User: What surface does this minibinder cover on its target, the oxidoreductase molybdopterin-binding domain-containing protein from Haloarcula?

Target: MSQTPEGRPTVRIDGADPLLLPWDVAAERLSFEVVRGPVAFECASGDRIEREYTGVAVFDLLEAAAMPGDTTHVQFESVNGDLACIPLADLNGAVLALGDGPGTAPGRPRFVSPRVLGPRTVKNVCRLQPRTLAASADREAYERLPLDD

Starting binder: MKEITEEKVEKLIKALMKEYPKFKLRFKANVMYAYEVSKNVDEFIKEFREQDKEADDKVYAIIEKYLR

This is the structural model for those sequences.
């Protein structure tokens, strides 16, 4: 159960110091620096789309939860069971958005990153999990993306 | 063709973690990204320098030792 019975959204961040954060409050009430800036996307058509997102830098969440140093990937899980497995290299500039950009709403956090394409920018995030994958591992085995319909 | 192996990058990361007790996943991400976009050590160093503006000469010496 990733939300309270009253529908109050929470985000669980796994790690040695795991966090359970109510995402229905302003980021400053979560004791994290608020970041705001454009996140640029490149569509399959070649069009460049720029959107404004306000939220918490993903690395600040990982550090606060003390995710292990041997982490290679982070899984972002939605309340609907969607699951994206993102290598650390793709998390530079990544934000867990509060609710002021496309695909977000108050209490409905969205994972966005300048290095991550559409289906992997998971909406309604409820959990971040570390993974330590061997170089030969199949990343897609750790995913359940919403493109299957 | 990529001239840097994943094994060398893993050893580099372990060496950096040992040398810098406050090693952060953000720093590891900079290393992994530089590896992903680079064909050789010179390109790796160029990209890593773009990602991490505060790394000192000791970091670059360790990079050279493990990747070249």
């Amino acid at each position: 159960m990733s939300q309270t019975p009253e529908g109050r959204p929470t985000v669980r961040i796994d790690g040695a110091d795991p966090l359970l954060l109510p995402w229905d409050v302003a980021a400053e009430r979560l004791s994290f620096e608020v970041v705001r800036g454009p996140v640029a996307f490149e569509c399959a058509s070649g069009d460049r789309i720029e959107r404004e997102y306000t939220g918490v830098a993903v690395f600040d969440l990982l550090e606060a939860a003390a995710m292990p140093g041997d982490t290679t990937h982070v899984q972002f899980e939605s309340v609907n069971g969607d699951l994206a497995c993102i290598p650390l290299a793709d998390l530079n500039g990544a934000v867990l958005a509060l609710g002021d950009g496309p695909g977000t709403a108050p209490g409905r956090p969205r994972f966005v990153s300048p290095r991550v394409l559409g289906p992997r920018t998971v909406k309604n995030v409820c959990r971040l999990q570390p993974r330590t994958l061997a170089a030969s591992a199949d990343r897609e085995a750790y995913e359940r993306l919403p493109l299957d319909d | 063709m990529k001239e840097i192996t994943e094994e060398k990058v893993e050893k580099l990361i372990k060496a950096l973690m040992k040398e810098y007790p406050k090693f952060k996943l953000r720093f590891k991400a900079n290393v992994m990204y530089a590896y992903e976009v680079s064909k050789n050590v010179d390109e790796f160093i160029k990209e890593f320098r773009e990602q991490d503006k505060e790394a000192d000469d000791k970091v670059y010496a360790i990079i050279e030792k493990y990747l070249r």

Reply: It covers a patch where the target's helices present hydrophobic F59, L62, L88 and A89 alongside acidic D60, E63 and D90. The loop from M67 to T71, strand residue T72 and loop residues N92 and R115 complete the site. The binder meets it mainly through helix 2. All structures and outcomes here come from computational prediction, and none is measured in an experiment.

User: What happens with K to F at position 24 and R to E at position 26 of the binder?

Reply: This mutant ranks far lower than the start. Both positions are in helix 2, where K24 rests against the target's E63, while R26 lies on F59 and forms salt bridges with D60 and E63. The mutant cannot be placed reliably. Glutamate facing acidic residues probably causes repulsion, though the effects of the two edits cannot be separated.

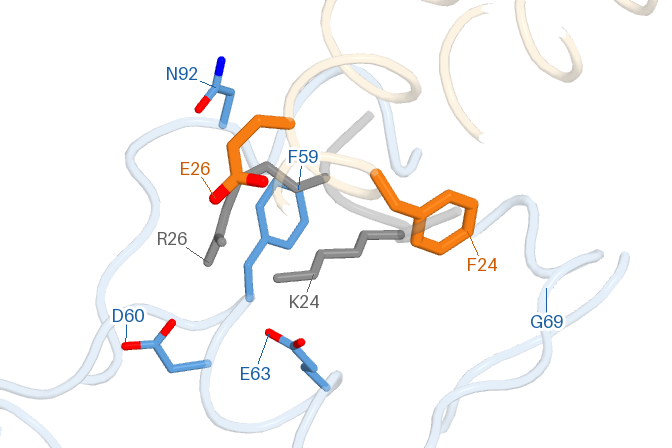
K to F at position 24 and R to E at position 26 near target F59, D60 and E63, with old side chains gray, new ones orange and target residues blue. Only one of the repeated predictions is pictured each time, with dashes for its possible hydrogen bonds; some don't hold up in repeat predictions, and the text doesn't count them.

User: And L to S at position 25?

Reply: It is expected to reduce affinity greatly. L25, in helix 2, nestles among the target's F59, L62, G69 and T71, whereas the serine mutant has no dependable pose. A small polar side chain likely leaves this hydrophobic surface poorly covered.

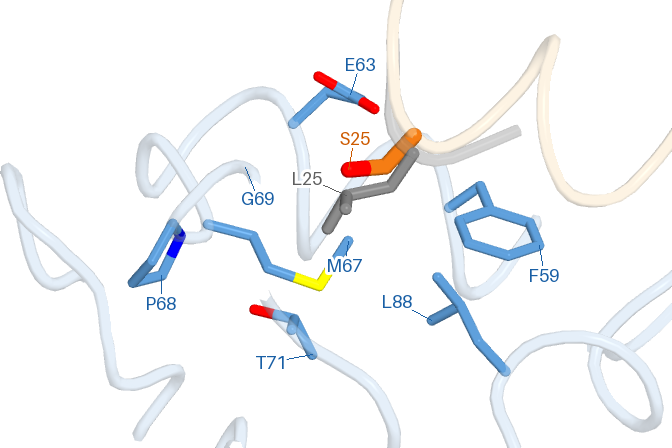
L to S at position 25, with target F59, G69 and T71.

User: What about M to R at position 32?

Reply: The mutant ranks about level with the start and is not kept. Either side chain only grazes the target's A89 from helix 2, which may explain why the added charge is tolerated.

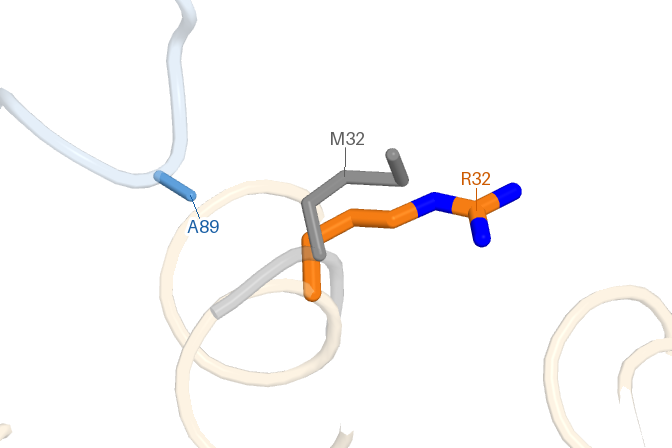
M to R at position 32, beside target A89.

User: How does A to L at position 29 fare?

Reply: This is expected to be a much weaker binder. A29 sits on helix 2 against the target's F59 and L88, and with leucine no convincing complex emerges. Those neighbors are hydrophobic, but there seems to be too little room for a larger side chain.

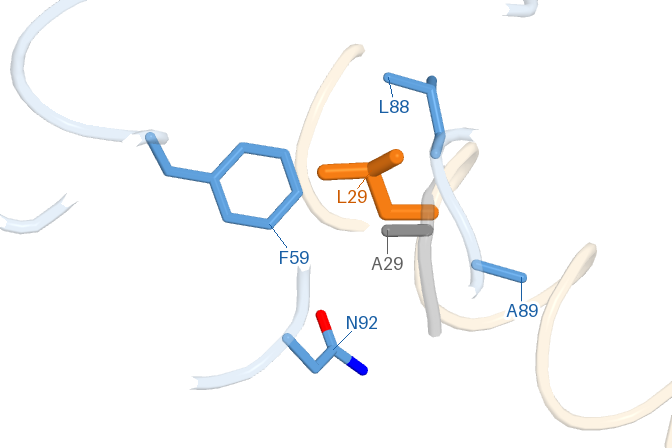
A to L at position 29, overlaid on the earlier pose, with target F59 and L88.

User: Suppose R to E at position 26 comes with K to L at position 28?

Reply: The pair is expected to hurt badly. The binder's K28, also in helix 2, hydrogen bonds to the target backbone at G69 and T71 and leans on L88. A leucine side chain cannot donate such bonds, and glutamate cannot replace R26 in pairing with the target's acids. Either edit could account for the mutant's uncertain placement.

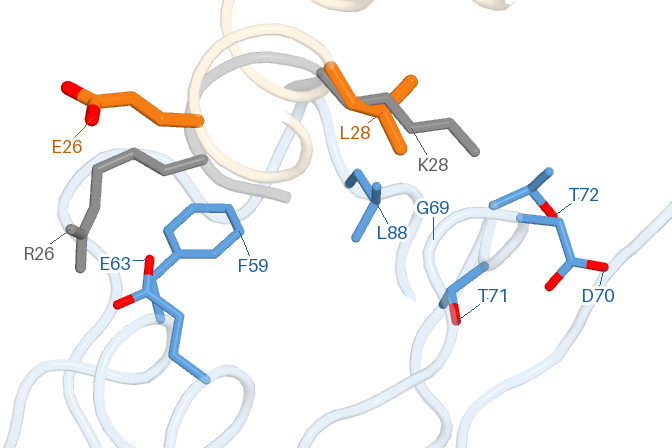
R to E at position 26 and K to L at position 28, overlaid on the earlier pose, with target E63, G69 and T71.

User: What does E to K at position 6 do?

Reply: Predicted affinity is essentially unchanged, so the starting design stays. E6 in helix 1 touches the target's A135, and lysine just brushes it. This contact lies outside the main patch and appears to matter little.

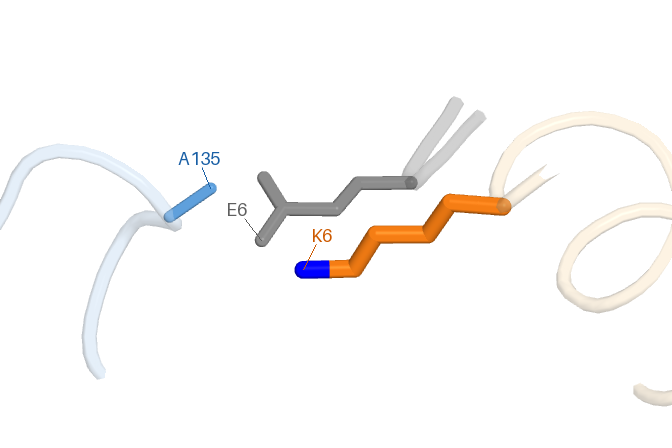
E to K at position 6, near target A135.

User: And N to Q at position 30?

Reply: This mutant ranks far higher and becomes the best design so far. N30 in helix 2 hydrogen bonds to the target's N92, while the longer glutamine hardly touches it. The binder's Q51 also trades its hydrogen bond to N92 for a packing contact, and its K24 leaves the target's E63. These shifts do not readily explain so large a gain.

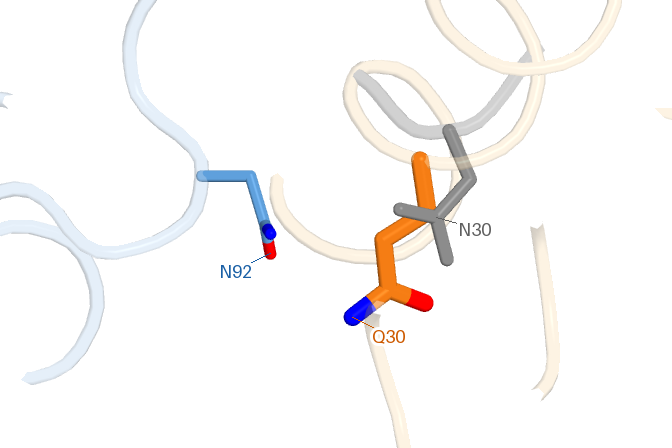
N to Q at position 30, beside target N92.

User: With Q30 carried forward, what about K to Q at position 28?

Reply: The edit is expected to reduce affinity sharply. Glutamine retains the contact with the target's L88 and the hydrogen bond to the T71 backbone, but loses the bond to G69. A new backbone bond from the binder's A29 to the target's N92 does not compensate. Lysine's reach and charged tip probably suit the loop's carbonyls better.

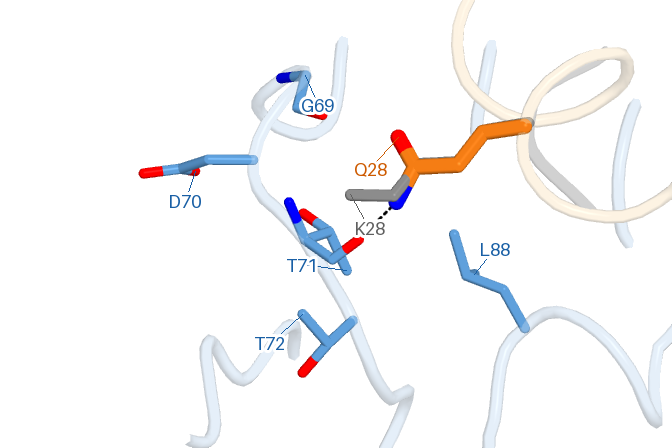
K to Q at position 28, with target G69, T71 and L88.

User: How about R to N at position 26 with Y to M at position 33?

Reply: Together they rank far below the best design so far. N26 still meets the target's F59, but the salt bridges to D60 and E63 vanish, and backbone hydrogen bonds now link binder positions 24 to 26 with E63. Further along helix 2, Y33 lies against the target's A89 and R115 and hydrogen bonds to R115, while methionine keeps only the R115 packing. Either set of losses may be responsible.

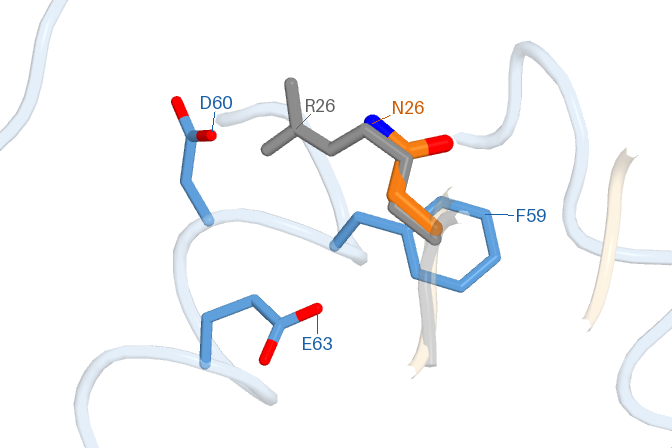
R to N at position 26, with target F59, D60 and E63.

User: What comes of L to Y at position 25 plus A to S at position 29?

Reply: A much weaker binder is expected. Tyrosine gives up leucine's contacts with the target's L62, G69 and T71, lying against F59, E63 and M67 and bonding to the M67 backbone. Serine stays on the target's F59 but exchanges L88 packing for hydrogen bonds to the backbone of L88 and N92. The added polar bonds seem not to repay a disturbed hydrophobic fit.

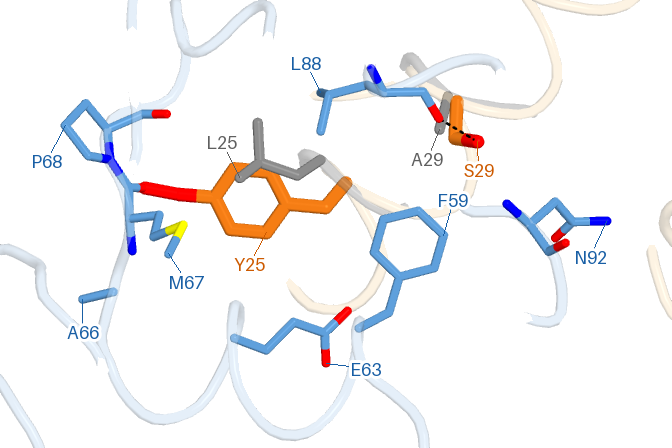
L to Y at position 25 and A to S at position 29, with target F59, M67, L88 and N92.

User: And F to W at position 23 with L to A at position 25?

Reply: This mutant ranks far lower. Binder position 23, in a loop, skims the target's E63 with either ring. A25 touches the target's E63 and M67 but no longer reaches L62, G69 or T71. Backbone hydrogen bonds to E63 appear, while the binder's R26 loses its salt bridge there. Shortening L25 is the likelier cause, given the result with serine alone.

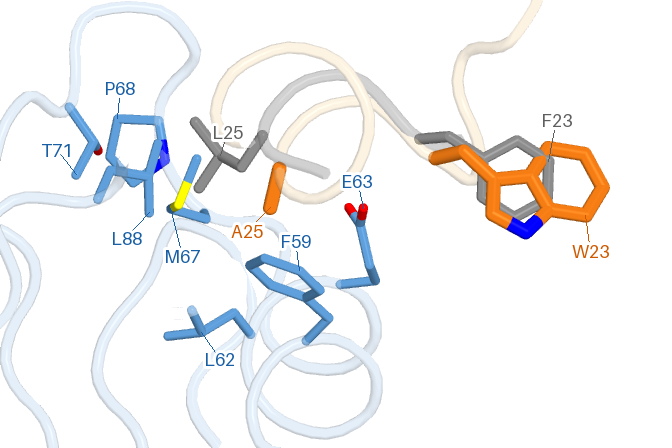
F to W at position 23 and L to A at position 25, with target L62, E63, M67 and T71.

User: What is the effect of E to Y at position 47?

Reply: It is expected neither to help nor to hurt, and is not carried forward. E47 in helix 3 forms a salt bridge with the target's R115, whereas tyrosine finds no lasting partner. That bridge may be worth little, as is common for charge pairs exposed to water.

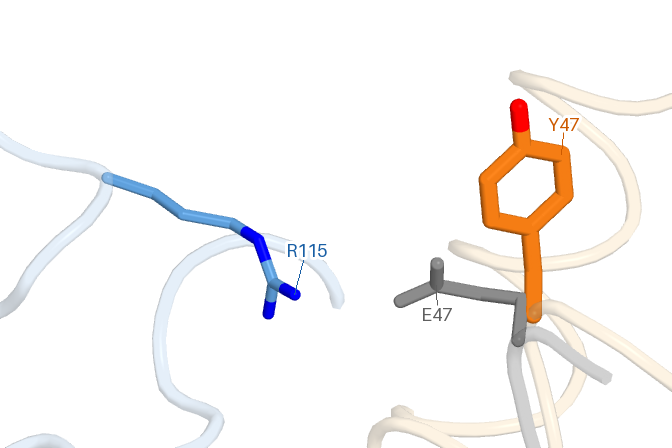
E to Y at position 47, near target R115.

User: And Q to L at position 51?

Reply: This edit is expected to enhance affinity, and it joins Q30 in the best design so far. Both side chains reach from helix 3 to rest on the target's N92, but with leucine the binder's A29 gains a backbone hydrogen bond to N92. A nonpolar neighbor may leave that asparagine freer to pair with helix 2.

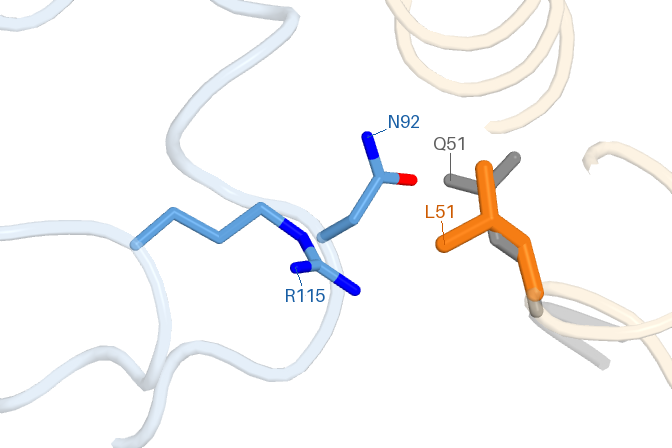
Q to L at position 51, with target N92 and R115.

User: What about F to A at position 23?

Reply: The ranking hardly moves, so phenylalanine stays. Both residues make only glancing contact with the target's E63, suggesting that the ring on this binder loop adds little to the interface.

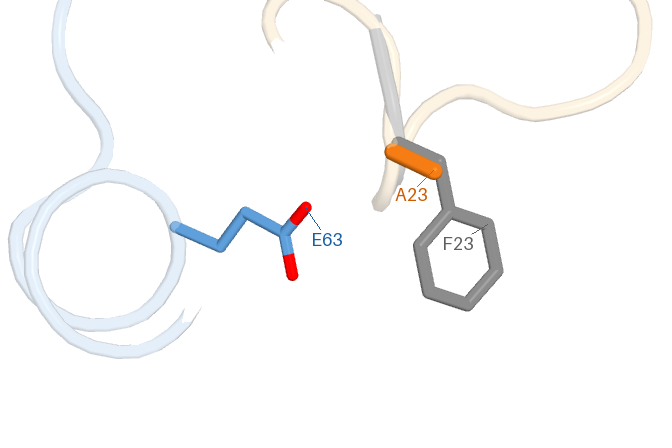
F to A at position 23, near target E63.

User: How do F to Q at position 23 and A to G at position 29 do together?

Reply: They are expected to help, and both enter the best design so far. Q23 remains at the fringe of the target's E63. G29 gives up alanine's contacts with the target's F59 and L88 but preserves the backbone bond to N92. Removing the methyl group may let helix 2 settle closer, which fits the poor result with leucine, although no mutant tests glycine alone.

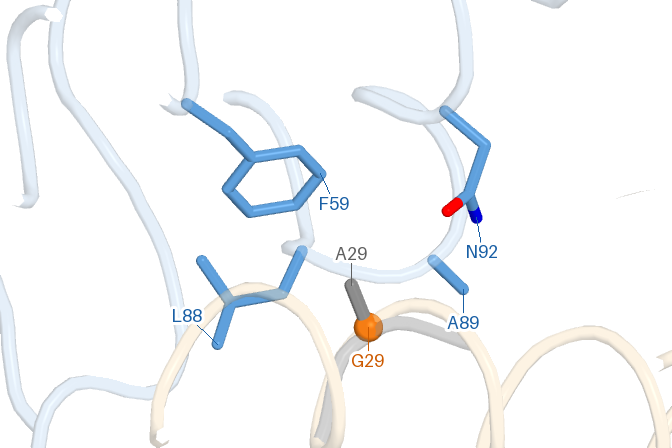
A to G at position 29, with target F59, L88 and N92.

User: What does L to M at position 25 do?

Reply: The mutant ranks about the same, and leucine is retained. Methionine keeps the target's F59, L62 and G69, loses M67, T71 and L88, and adds packing and a backbone hydrogen bond with E63. A flexible hydrophobic chain of similar size appears to be an adequate substitute.

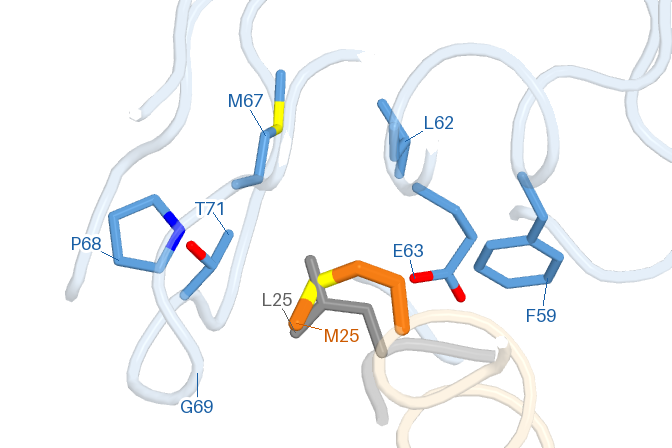
L to M at position 25, with target F59, L62, E63 and G69.

User: And K to Y at position 28?

Reply: Affinity is expected to fall steeply. Lysine's hold on the target backbone at G69 and T71 gives way to a complex with no well-defined arrangement. A rigid aromatic ring presumably cannot reproduce the way the slender, charged lysine meets this loop.

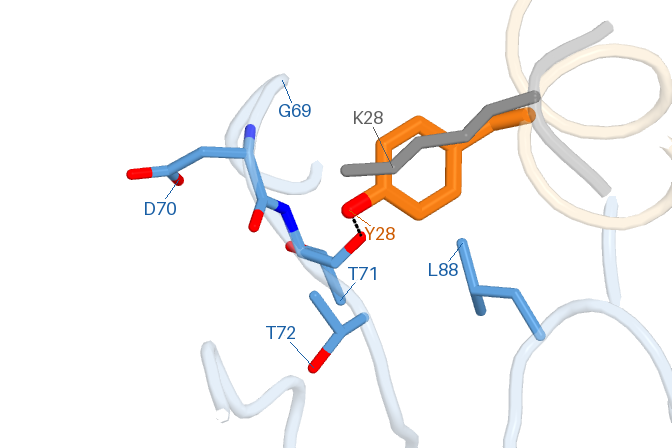
K to Y at position 28, with target G69, T71 and L88.

User: What about E to Q at position 36?

Reply: This is expected to be an equally strong binder, more or less, and is not kept. E36 in helix 2 sits near the target's similarly charged D90, while neutral glutamine merely grazes A89. The repulsion it removes is probably mild.

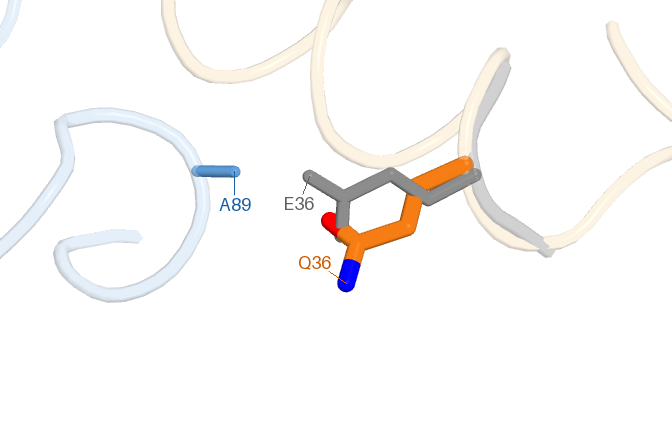
E to Q at position 36, near target A89.

User: How does Y to D at position 33 fare?

Reply: It ranks far lower than the best design so far. Tyrosine spans the target's A89 and R115, and the aspartate mutant cannot be positioned with confidence. Although aspartate could in principle pair with arginine, it probably lacks the reach and broad surface needed here, and it may be repelled by the target's D90.

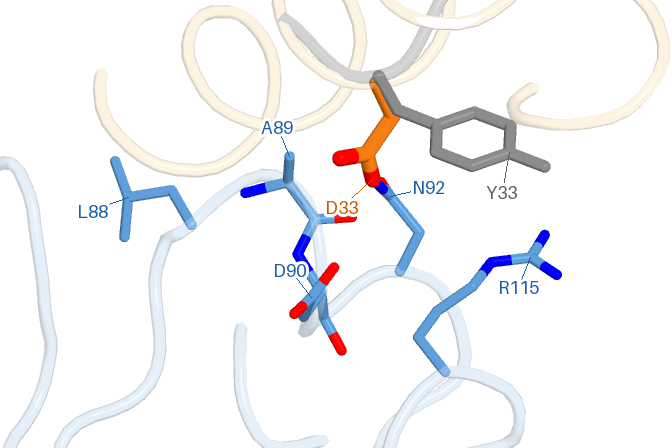
Y to D at position 33, overlaid on the earlier pose, with target A89, D90 and R115.

User: Which design is best overall?

Reply: It combines F to Q at position 23, A to G at position 29, N to Q at position 30 and Q to L at position 51. It ranks far higher than the start, and its interface is predicted with confidence.

Final binder: MKEITEEKVEKLIKALMKEYPKQKLRFKGQVMYAYEVSKNVDEFIKEFRELDKEADDKVYAIIEKYLR

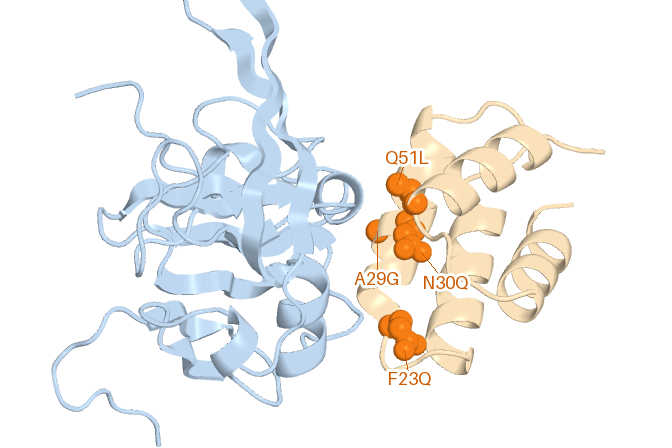
The whole final complex, with the target pale blue, the binder pale orange and side chains that differ from the start as orange spheres.

User: So what does this target want from a binder?

Reply: The predictions favor an interface carried by helix 2. Binder position 25 needs a medium-sized hydrophobic side chain, leucine or methionine, against the target's F59 and L62. Position 28 favors lysine for the target backbone at G69 and T71, and position 33 favors tyrosine across A89 and R115. Arginine at position 26 complements the target's D60 and E63, though it is only ever changed alongside another residue.

Around the target's N92, the predictions favor a very small residue at binder position 29, glutamine at 30 and leucine at 51. Binder positions 6, 23, 32, 36 and 47 tolerate the single edits tried. The changes to avoid are shrinking L25, replacing K28, adding bulk at 29, placing aspartate at 33 and, probably, removing the positive charge at 26.